# Design review: a helical minibinder against a Gammaproteobacteria carrier domain

The target is a carrier domain-containing protein from Gammaproteobacteria.

Target sequence: MDSVDAVRDFIKSLLELKGESSDVSDTEPLLPAGLIDSMDVVQTVLFLEENFGVDFSVRPFTPDDFESIESISRLASLEQWRI

Starting binder sequence: PLSEEERKELREALEEAFENFREVHKELREELRKGGLSKEEREELIRDLKKAMRQILRAYAKLPEEDRKKYEDEFRELADQLLEFIEEVRRRSQ

Backbone model:
Amino acid sequence: MDSVDAVRDFIKSLLELKGESSDVSDTEPLLPAGLIDSMDVVQTVLFLEENFGVDFSVRPFTPDDFESIESISRLASLEQWRI
Amino acid sequence: PLSEEERKELREALEEAFENFREVHKELREELRKGGLSKEEREELIRDLKKAMRQILRAYAKLPEEDRKKYEDEFRELADQLLEFIEEVRRRSQ
């Protein structure tokens, strides 16, 4: 499964549950614009672990990684280099 | 649809998951402060706290929207604590 597609669907579902517009592009600011918050970040981190096998206890991440759908999807794609 | 009794049970399960997270977080903070942990042992502390957060997410997801709204502020507080804990562990690794 393409990580961008999965992340896009997940992020859009989070926004819809909050009553926000889910009409966002893959590059539109999320965390910097306040469209998502720490609760959303945690849900996204755990979503990525469950669906892509990434372990964020080991793999670092920063607030910059949550700038957009595209940025978040790059976190998910790194799991394919794990041994 | 959920009965009133089922909704009450789900709310109580979430409240228990919140309390468990707070207890685990306090214990793991103490372990981190003692020092002497390997990198792998510190990473395991993060895994333990994430496990408690997963219990919160599972309980939260089962609630109807109106019940979830009551708990958003507390959930956000604990989410902040998890993110702060992860950052603290990483700072000590440098």
């Amino acid at each position: 499964m393409d990580s961008v597609d999965a992340v896009r669907d997940f992020i859009k579902s989070l926004l819809e549950l909050k009553g926000e517009s889910s009409d966002v592009s893959d590059t539109e600011p999320l965390l910097p614009a306040g469209l998502i918050d720490s609760m959303d970040v945690v849900q996204t981190v755990l979503f990525l672990e469950e669906n892509f096998g990434v372990d964020f206890s080991v793999r670092p991440f920063t607030p910059d990684d949550f700038e957009s759908i595209e940025s978040i999807s790059r976190l998910a794609s790194l799991e394919q280099w794990r041994i | 649809p959920l009965s009133e009794e089922e909704r009450k049970e789900l709310r109580e399960a979430l409240e228990e998951a919140f309390e468990n997270f707070r207890e685990v977080h306090k214990e793991l903070r103490e372990e981190l402060r003692k020092g002497g942990l390997s990198k792998e042992e510190r990473e395991e502390l993060i895994r333990d706290l994430k496990k408690a957060m997963r219990q919160i997410l599972r309980a939260y997801a089962k609630l109807p929207e109106e019940d979830r709204k009551k708990y958003e502020d507390e959930f956000r507080e604990l989410a902040d604590q998890l993110l702060e804990f992860i950052e603290e562990v990483r700072r000590r690794s440098q």

Every structure and every verdict below is a computed estimate of interface quality, and no experiment stands behind any of them.

## Round 1: E23K

This swap reverses a charge on the binder's helix 1. In the starting design, which serves as the first template, E23 has no steady contact with the target.

Here's the takeaway for E23K: predicted binding holds steady, and the template stays as it is. K23 finds no steady partner either. A position this detached from the target probably has little say in the interface, whatever its charge.

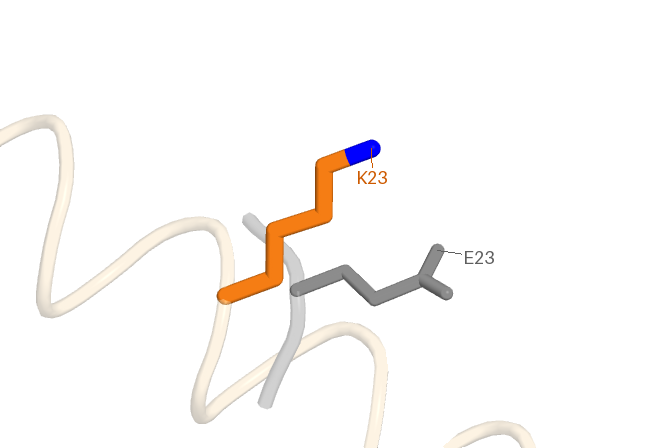
E23K on the binder, with the old side chain in gray and the new one in orange; no target residue (these would be blue) is close enough to draw. Each close-up shows one of several predicted models, with close polar atoms joined by dashes; only those that persist from model to model count as bonds in the text.

## Round 2: E65R

E65 sits on helix 3 of the binder, at the edge of the interface, with only a glancing contact to the target's L17. The swap again turns a negative side chain positive.

In our computational screen, E65R is predicted to weaken binding, so the template is kept. R65 meets L17 as lightly as E65 did. The visible loss is elsewhere: the binder's R90 no longer rests against target P60. The contacts don't show how one change leads to the other.

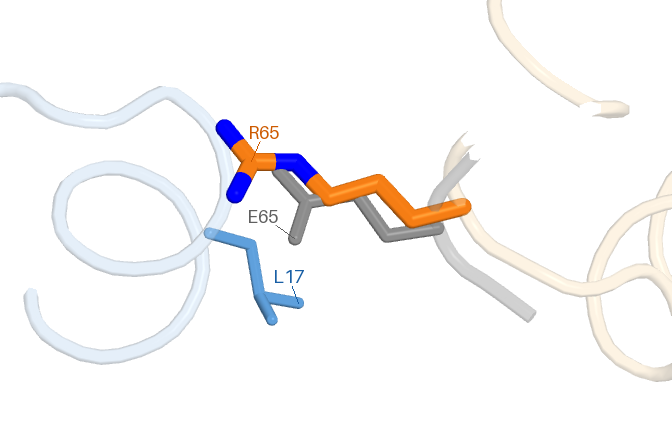
E65R on the binder, beside target residue L17.

## Round 3: M53I/R68Y/R90Y

Three binder residues change together. M53, on helix 2, sits against target V42. R68, on helix 3, only grazes L17. R90, near the end of helix 3, hydrogen-bonds to the backbone of target F56 and R59 and lies against P60.

After M53I/R68Y/R90Y, the predicted affinity for the target is far lower, and the template stands. The model no longer settles on a trustworthy placement, so there are no new contacts to read. The triple may give up more than it gains, but nothing here says which swap is responsible.

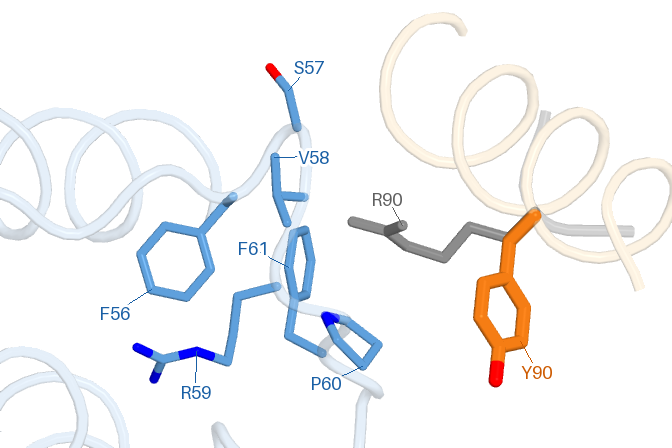
R90Y, laid onto the earlier design's pose, near target residues F56, S57, V58, R59, P60 and F61.

## Round 4: R54V/L57H/R90S

R54, on the binder's helix 2, lies against target L46 and forms salt bridges with E49 and E50. L57, further along the same helix, touches Q43. R90 makes the backbone hydrogen bonds and P60 contact described above.

Here's the takeaway for R54V/L57H/R90S: predicted binding deteriorates sharply, and the template is unchanged. Again no dependable pose emerges. Valine carries no charge to offer the two target glutamates, which is a plausible part of the loss, though the three swaps can't be separated.

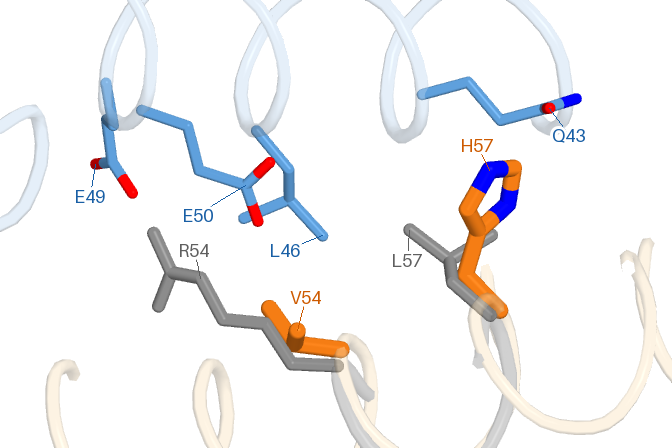
R54V and L57H, laid onto the earlier design's pose, near target residues Q43, L46, E49 and E50.

## Round 5: K50Q/E72R/L82Y

K50, in the middle of helix 2, is a busy binder residue: it has salt bridges with target E49 and D55, a hydrogen bond to S57, and contact with L46. On helix 3, E72 grazes M39 and L82 sits against V42.

In our computational screen, K50Q/E72R/L82Y is predicted to weaken binding, and the template carries on. R72 now rests on M39, and Y82 reaches F61 as well as V42. But Q50 keeps only light touches on E49, F56 and S57, while R47 loses its salt bridge with D55 and R90 its backbone hydrogen bonds. The new contacts probably don't repay the lost charge pairing.

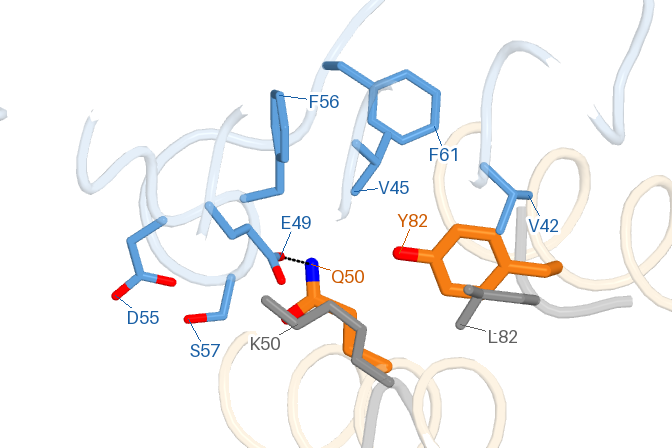
K50Q and L82Y, near target residues V42, V45, E49, D55, F56, S57 and F61.

## Round 6: E43Q/Y60W/I86M

E43, early in helix 2, sits against target S57. Y60, at the far end of that helix, covers M39. I86, on helix 3, rests on F61.

After E43Q/Y60W/I86M, the predicted affinity for the target is higher, and this triple becomes the new template. Q43 touches V58 as well as S57, W60 stays on M39, and M86 spans both F56 and F61. A79 also gains contact with S38, while R90 gives up its backbone hydrogen bonds but keeps P60. Broader nonpolar contact around F56 and F61 may help, though the three swaps share the credit.

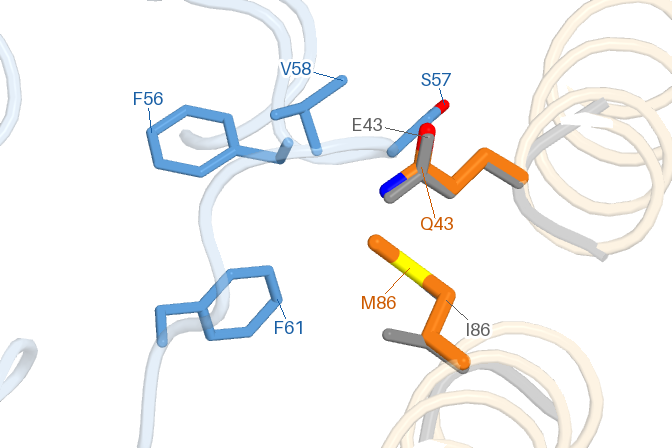
E43Q and I86M, near target residues F56, S57, V58 and F61.

## Round 7: F75M/R76W/L83W

All three residues are on the binder's helix 3. F75 covers target M39. R76 pairs with D37 and also lies on M39. L83 is surrounded by S38, V41, V42 and F61.

Here's the takeaway for F75M/R76W/L83W: predicted binding deteriorates badly, so the round 6 template stays. No reliable placement survives. Tryptophan is much larger than leucine and may not fit at 83, and R76W also removes the charge facing D37; the round can't apportion the blame.

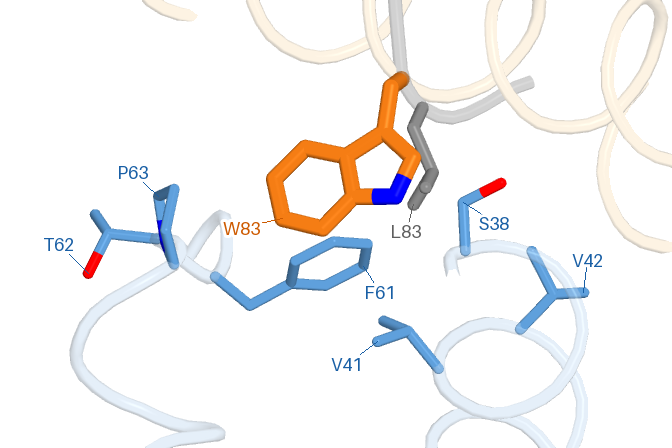
L83W, near target residues S38, V41, V42, F61, T62 and P63.

## Round 8: R54Y

R54 is tested alone this time. In the current template it lies on target L46 and keeps its salt bridge with E49.

In our computational screen, R54Y is predicted to weaken binding severely, and the template is retained. Y54 is far from idle: it stays on L46, touches E50, and hydrogen-bonds to E49 and to the backbone of L46. What it lacks is a positive charge beside two glutamates, which is the likeliest reason for the drop.

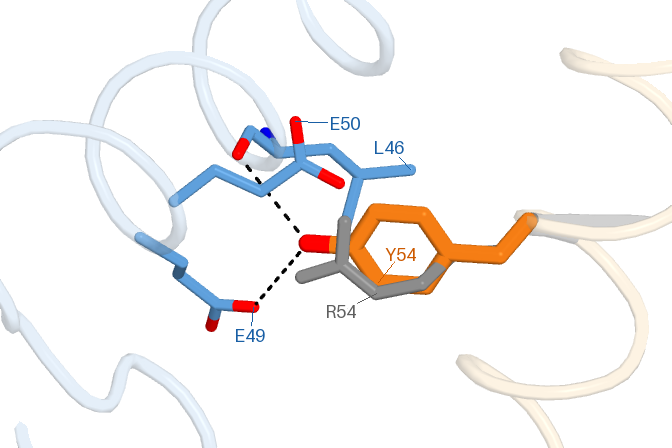
R54Y, near target residues L46, E49 and E50.

## Round 9: I46Y/R47Q/A79M

I46 and R47 are neighbors on helix 2. Both touch target S57, and R47 adds a salt bridge with D55. A79, on helix 3, is a small residue set against S38 and V42.

After I46Y/R47Q/A79M, the predicted affinity for the target is far lower, and the template holds. The pose is not one to trust. Two larger side chains and a lost charge are all plausible causes, with no way to rank them.

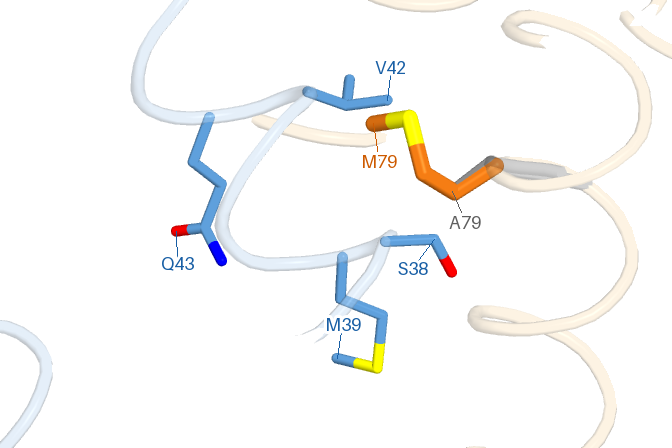
A79M, laid onto the earlier design's pose, near target residues S38, M39, V42 and Q43.

## Round 10: K50Q/E72D/M86F

K50 still holds its salt bridges with target E49 and D55, its hydrogen bond to S57 and its contact with L46. E72 grazes M39, and M86 covers F56 and F61.

Here's the takeaway for K50Q/E72D/M86F: predicted binding deteriorates heavily, and the template doesn't move. Q50 turns to P60 and F61, with a hydrogen bond to the backbone of F61. D72 still only grazes M39, and F86 leaves F56 for T62 and P63 while keeping F61. R47 also loses its bridge to D55. Losing charge pairing with the target's acids likely matters, but the swaps come as a set.

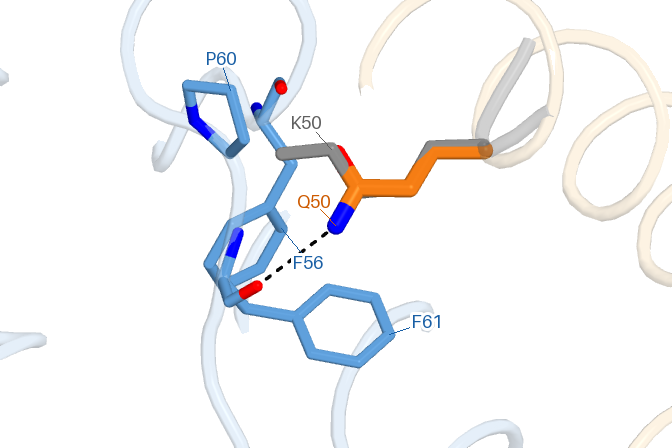
K50Q, with the old binder laid onto the new pose, near target residues F56, P60 and F61.

## Round 11: R90Y

In the current template, R90 contacts only target P60. This swap, part of the round 3 triple, is now tried alone.

In our computational screen, R90Y is predicted to strengthen binding, and it joins the template. Y90 stays on P60, adds F61, and hydrogen-bonds to the backbone of F56. An aromatic ring with a polar hydroxyl seems suited to this patch, which offers both nonpolar surface and exposed backbone.

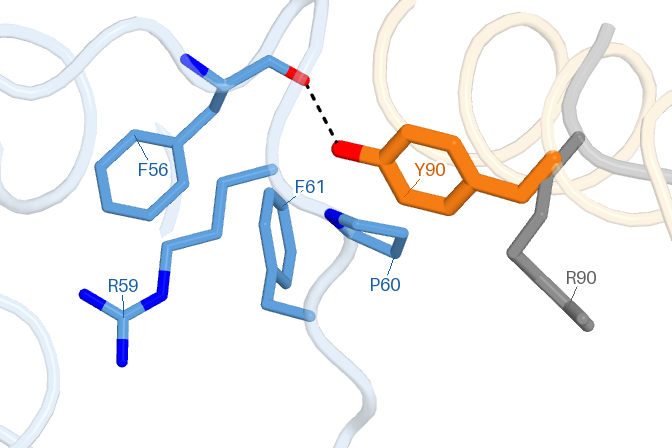
R90Y, near target residues F56, R59, P60 and F61.

## Round 12: I46M

I46, on helix 2, rests on target S57. The swap exchanges a branched nonpolar side chain for a longer, more flexible one.

After I46M, the predicted affinity for the target is far lower, and the template remains. M46 still sits on S57, yet Y90 loses both its hydrogen bond to F56 and its contact with F61. The altered shape may disturb the fit, although the local contact alone wouldn't suggest so large a drop.

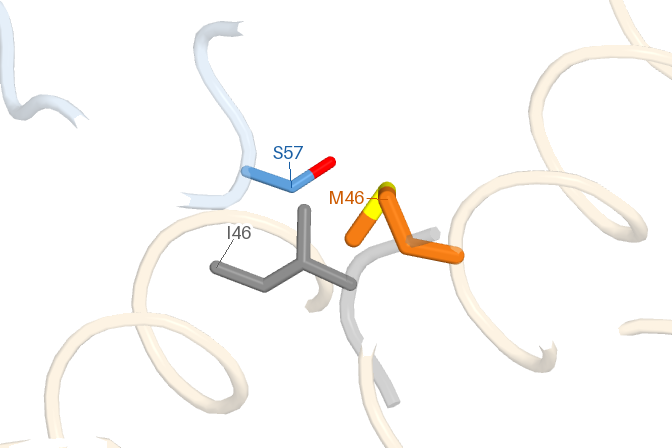
I46M, near target residue S57.

## Round 13: I46S/K50N/L82Y

I46 rests on target S57, K50 pairs with E49 and D55 while also reaching S57 and L46, and L82 sits on V42 from helix 3.

Here's the takeaway for I46S/K50N/L82Y: predicted binding deteriorates greatly, so the template is kept. S46 has no steady contact, N50 only skims E49, and Y82 stays on V42. M86 and Y90 both lose their hold on F56, and Y90 leaves F61 too. Shorter, uncharged side chains on helix 2 probably leave the acidic patch poorly answered, though the effects are pooled.

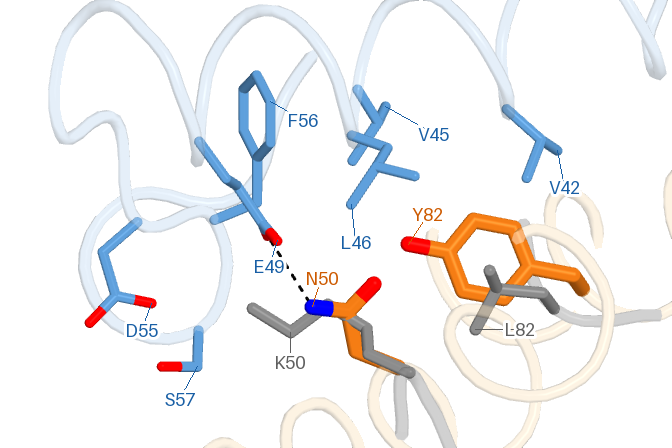
K50N and L82Y, near target residues V42, V45, L46, E49, D55, F56 and S57.

## Round 14: R76E/L83F/Y90K

R76 pairs with target D37 and lies on M39. L83 fills the space among S38, V41, V42 and F61. Y90 holds P60, F61 and the backbone of F56.

In our computational screen, R76E/L83F/Y90K is predicted to weaken binding drastically, and the template is untouched. No firm pose remains. R76E would set a negative charge against the negative D37, a likely contributor among three simultaneous changes.

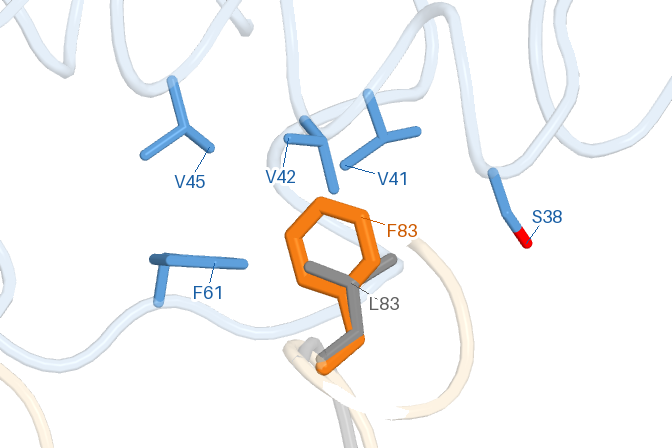
L83F, laid onto the earlier design's pose, near target residues S38, V41, V42, V45 and F61.

## Round 15: R54N

R54 again lies on target L46 and pairs with E49. Asparagine is shorter and uncharged.

After R54N, the predicted affinity for the target is lower, and the template stays. N54 keeps L46 but loses E49. As with R54Y, the missing positive charge is the simplest explanation.

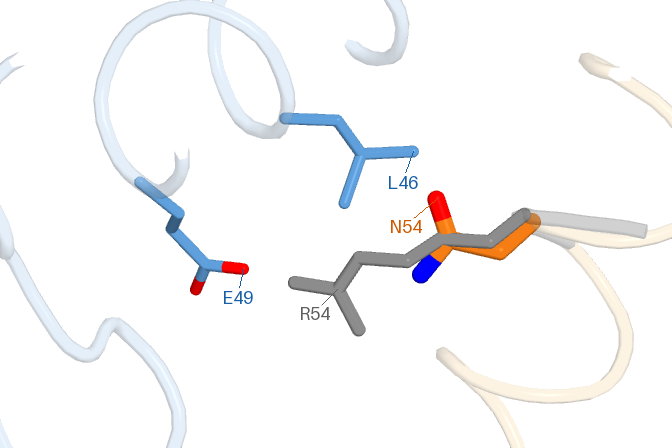
R54N, near target residues L46 and E49.

## Round 16: W60N/F75W/L83D

W60 on helix 2 and F75 on helix 3 both cover target M39, while L83 sits among S38, V41, V42 and F61.

Here's the takeaway for W60N/F75W/L83D: predicted binding deteriorates severely, and the template stands. The model finds no dependable pose. Placing a charged aspartate in a largely nonpolar pocket is a probable cost, but the other two swaps may add to it.

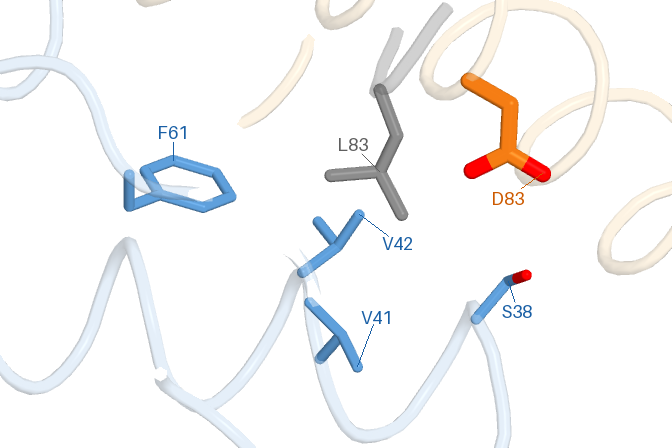
L83D, laid onto the earlier design's pose, near target residues S38, V41, V42 and F61.

## The resulting design

The best design overall is the round 11 template, which carries E43Q, Y60W, I86M and R90Y. It is predicted to bind far better than the starting design, with a confident modelled interface.

Final binder sequence: PLSEEERKELREALEEAFENFREVHKELREELRKGGLSKEERQELIRDLKKAMRQILRAWAKLPEEDRKKYEDEFRELADQLLEFMEEVYRRSQ

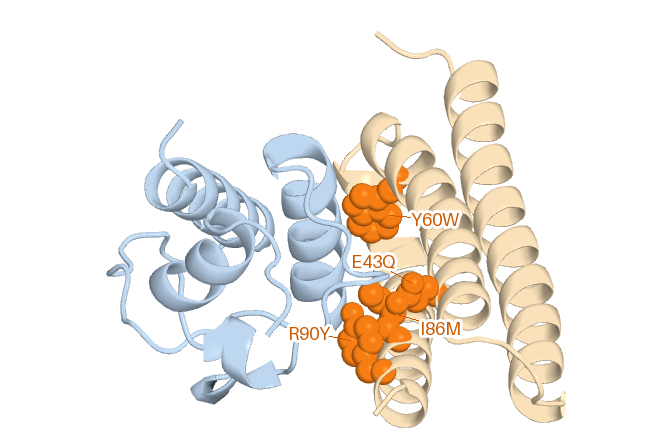
The whole final complex, with the target in pale blue, the binder in pale orange, and the side chains that differ from the start as orange spheres.

## What this target wants from a binder

The predictions favor a positively charged stripe on helix 2 facing the target's acids. R54 is the clearest case: tyrosine and asparagine each fail there alone, even though both keep L46. K50 and R47 answer E49 and D55, and every set that removes either charge does worse, though always alongside other swaps. On helix 3, R76 appears to play the same part for D37.

Between these charges, the target's nonpolar surface asks for side chains that fit. L83 sits at its center, and no set replacing it with tryptophan, phenylalanine or aspartate holds up. I46 is sensitive to shape, since even methionine alone is costly. Keeping A79 small and L82 as leucine looks prudent, but neither has been tested by itself.

Around F56, P60 and F61, the predictions favor tyrosine at 90, which improves the later template alone, and methionine at 86, which arrived in a successful set. Tryptophan at 60, over M39, and glutamine at 43 share that set's credit. Avoid uncharged swaps at 54, be wary of them at 47, 50 and 76, and leave E65 alone. Position 23 looks free to vary.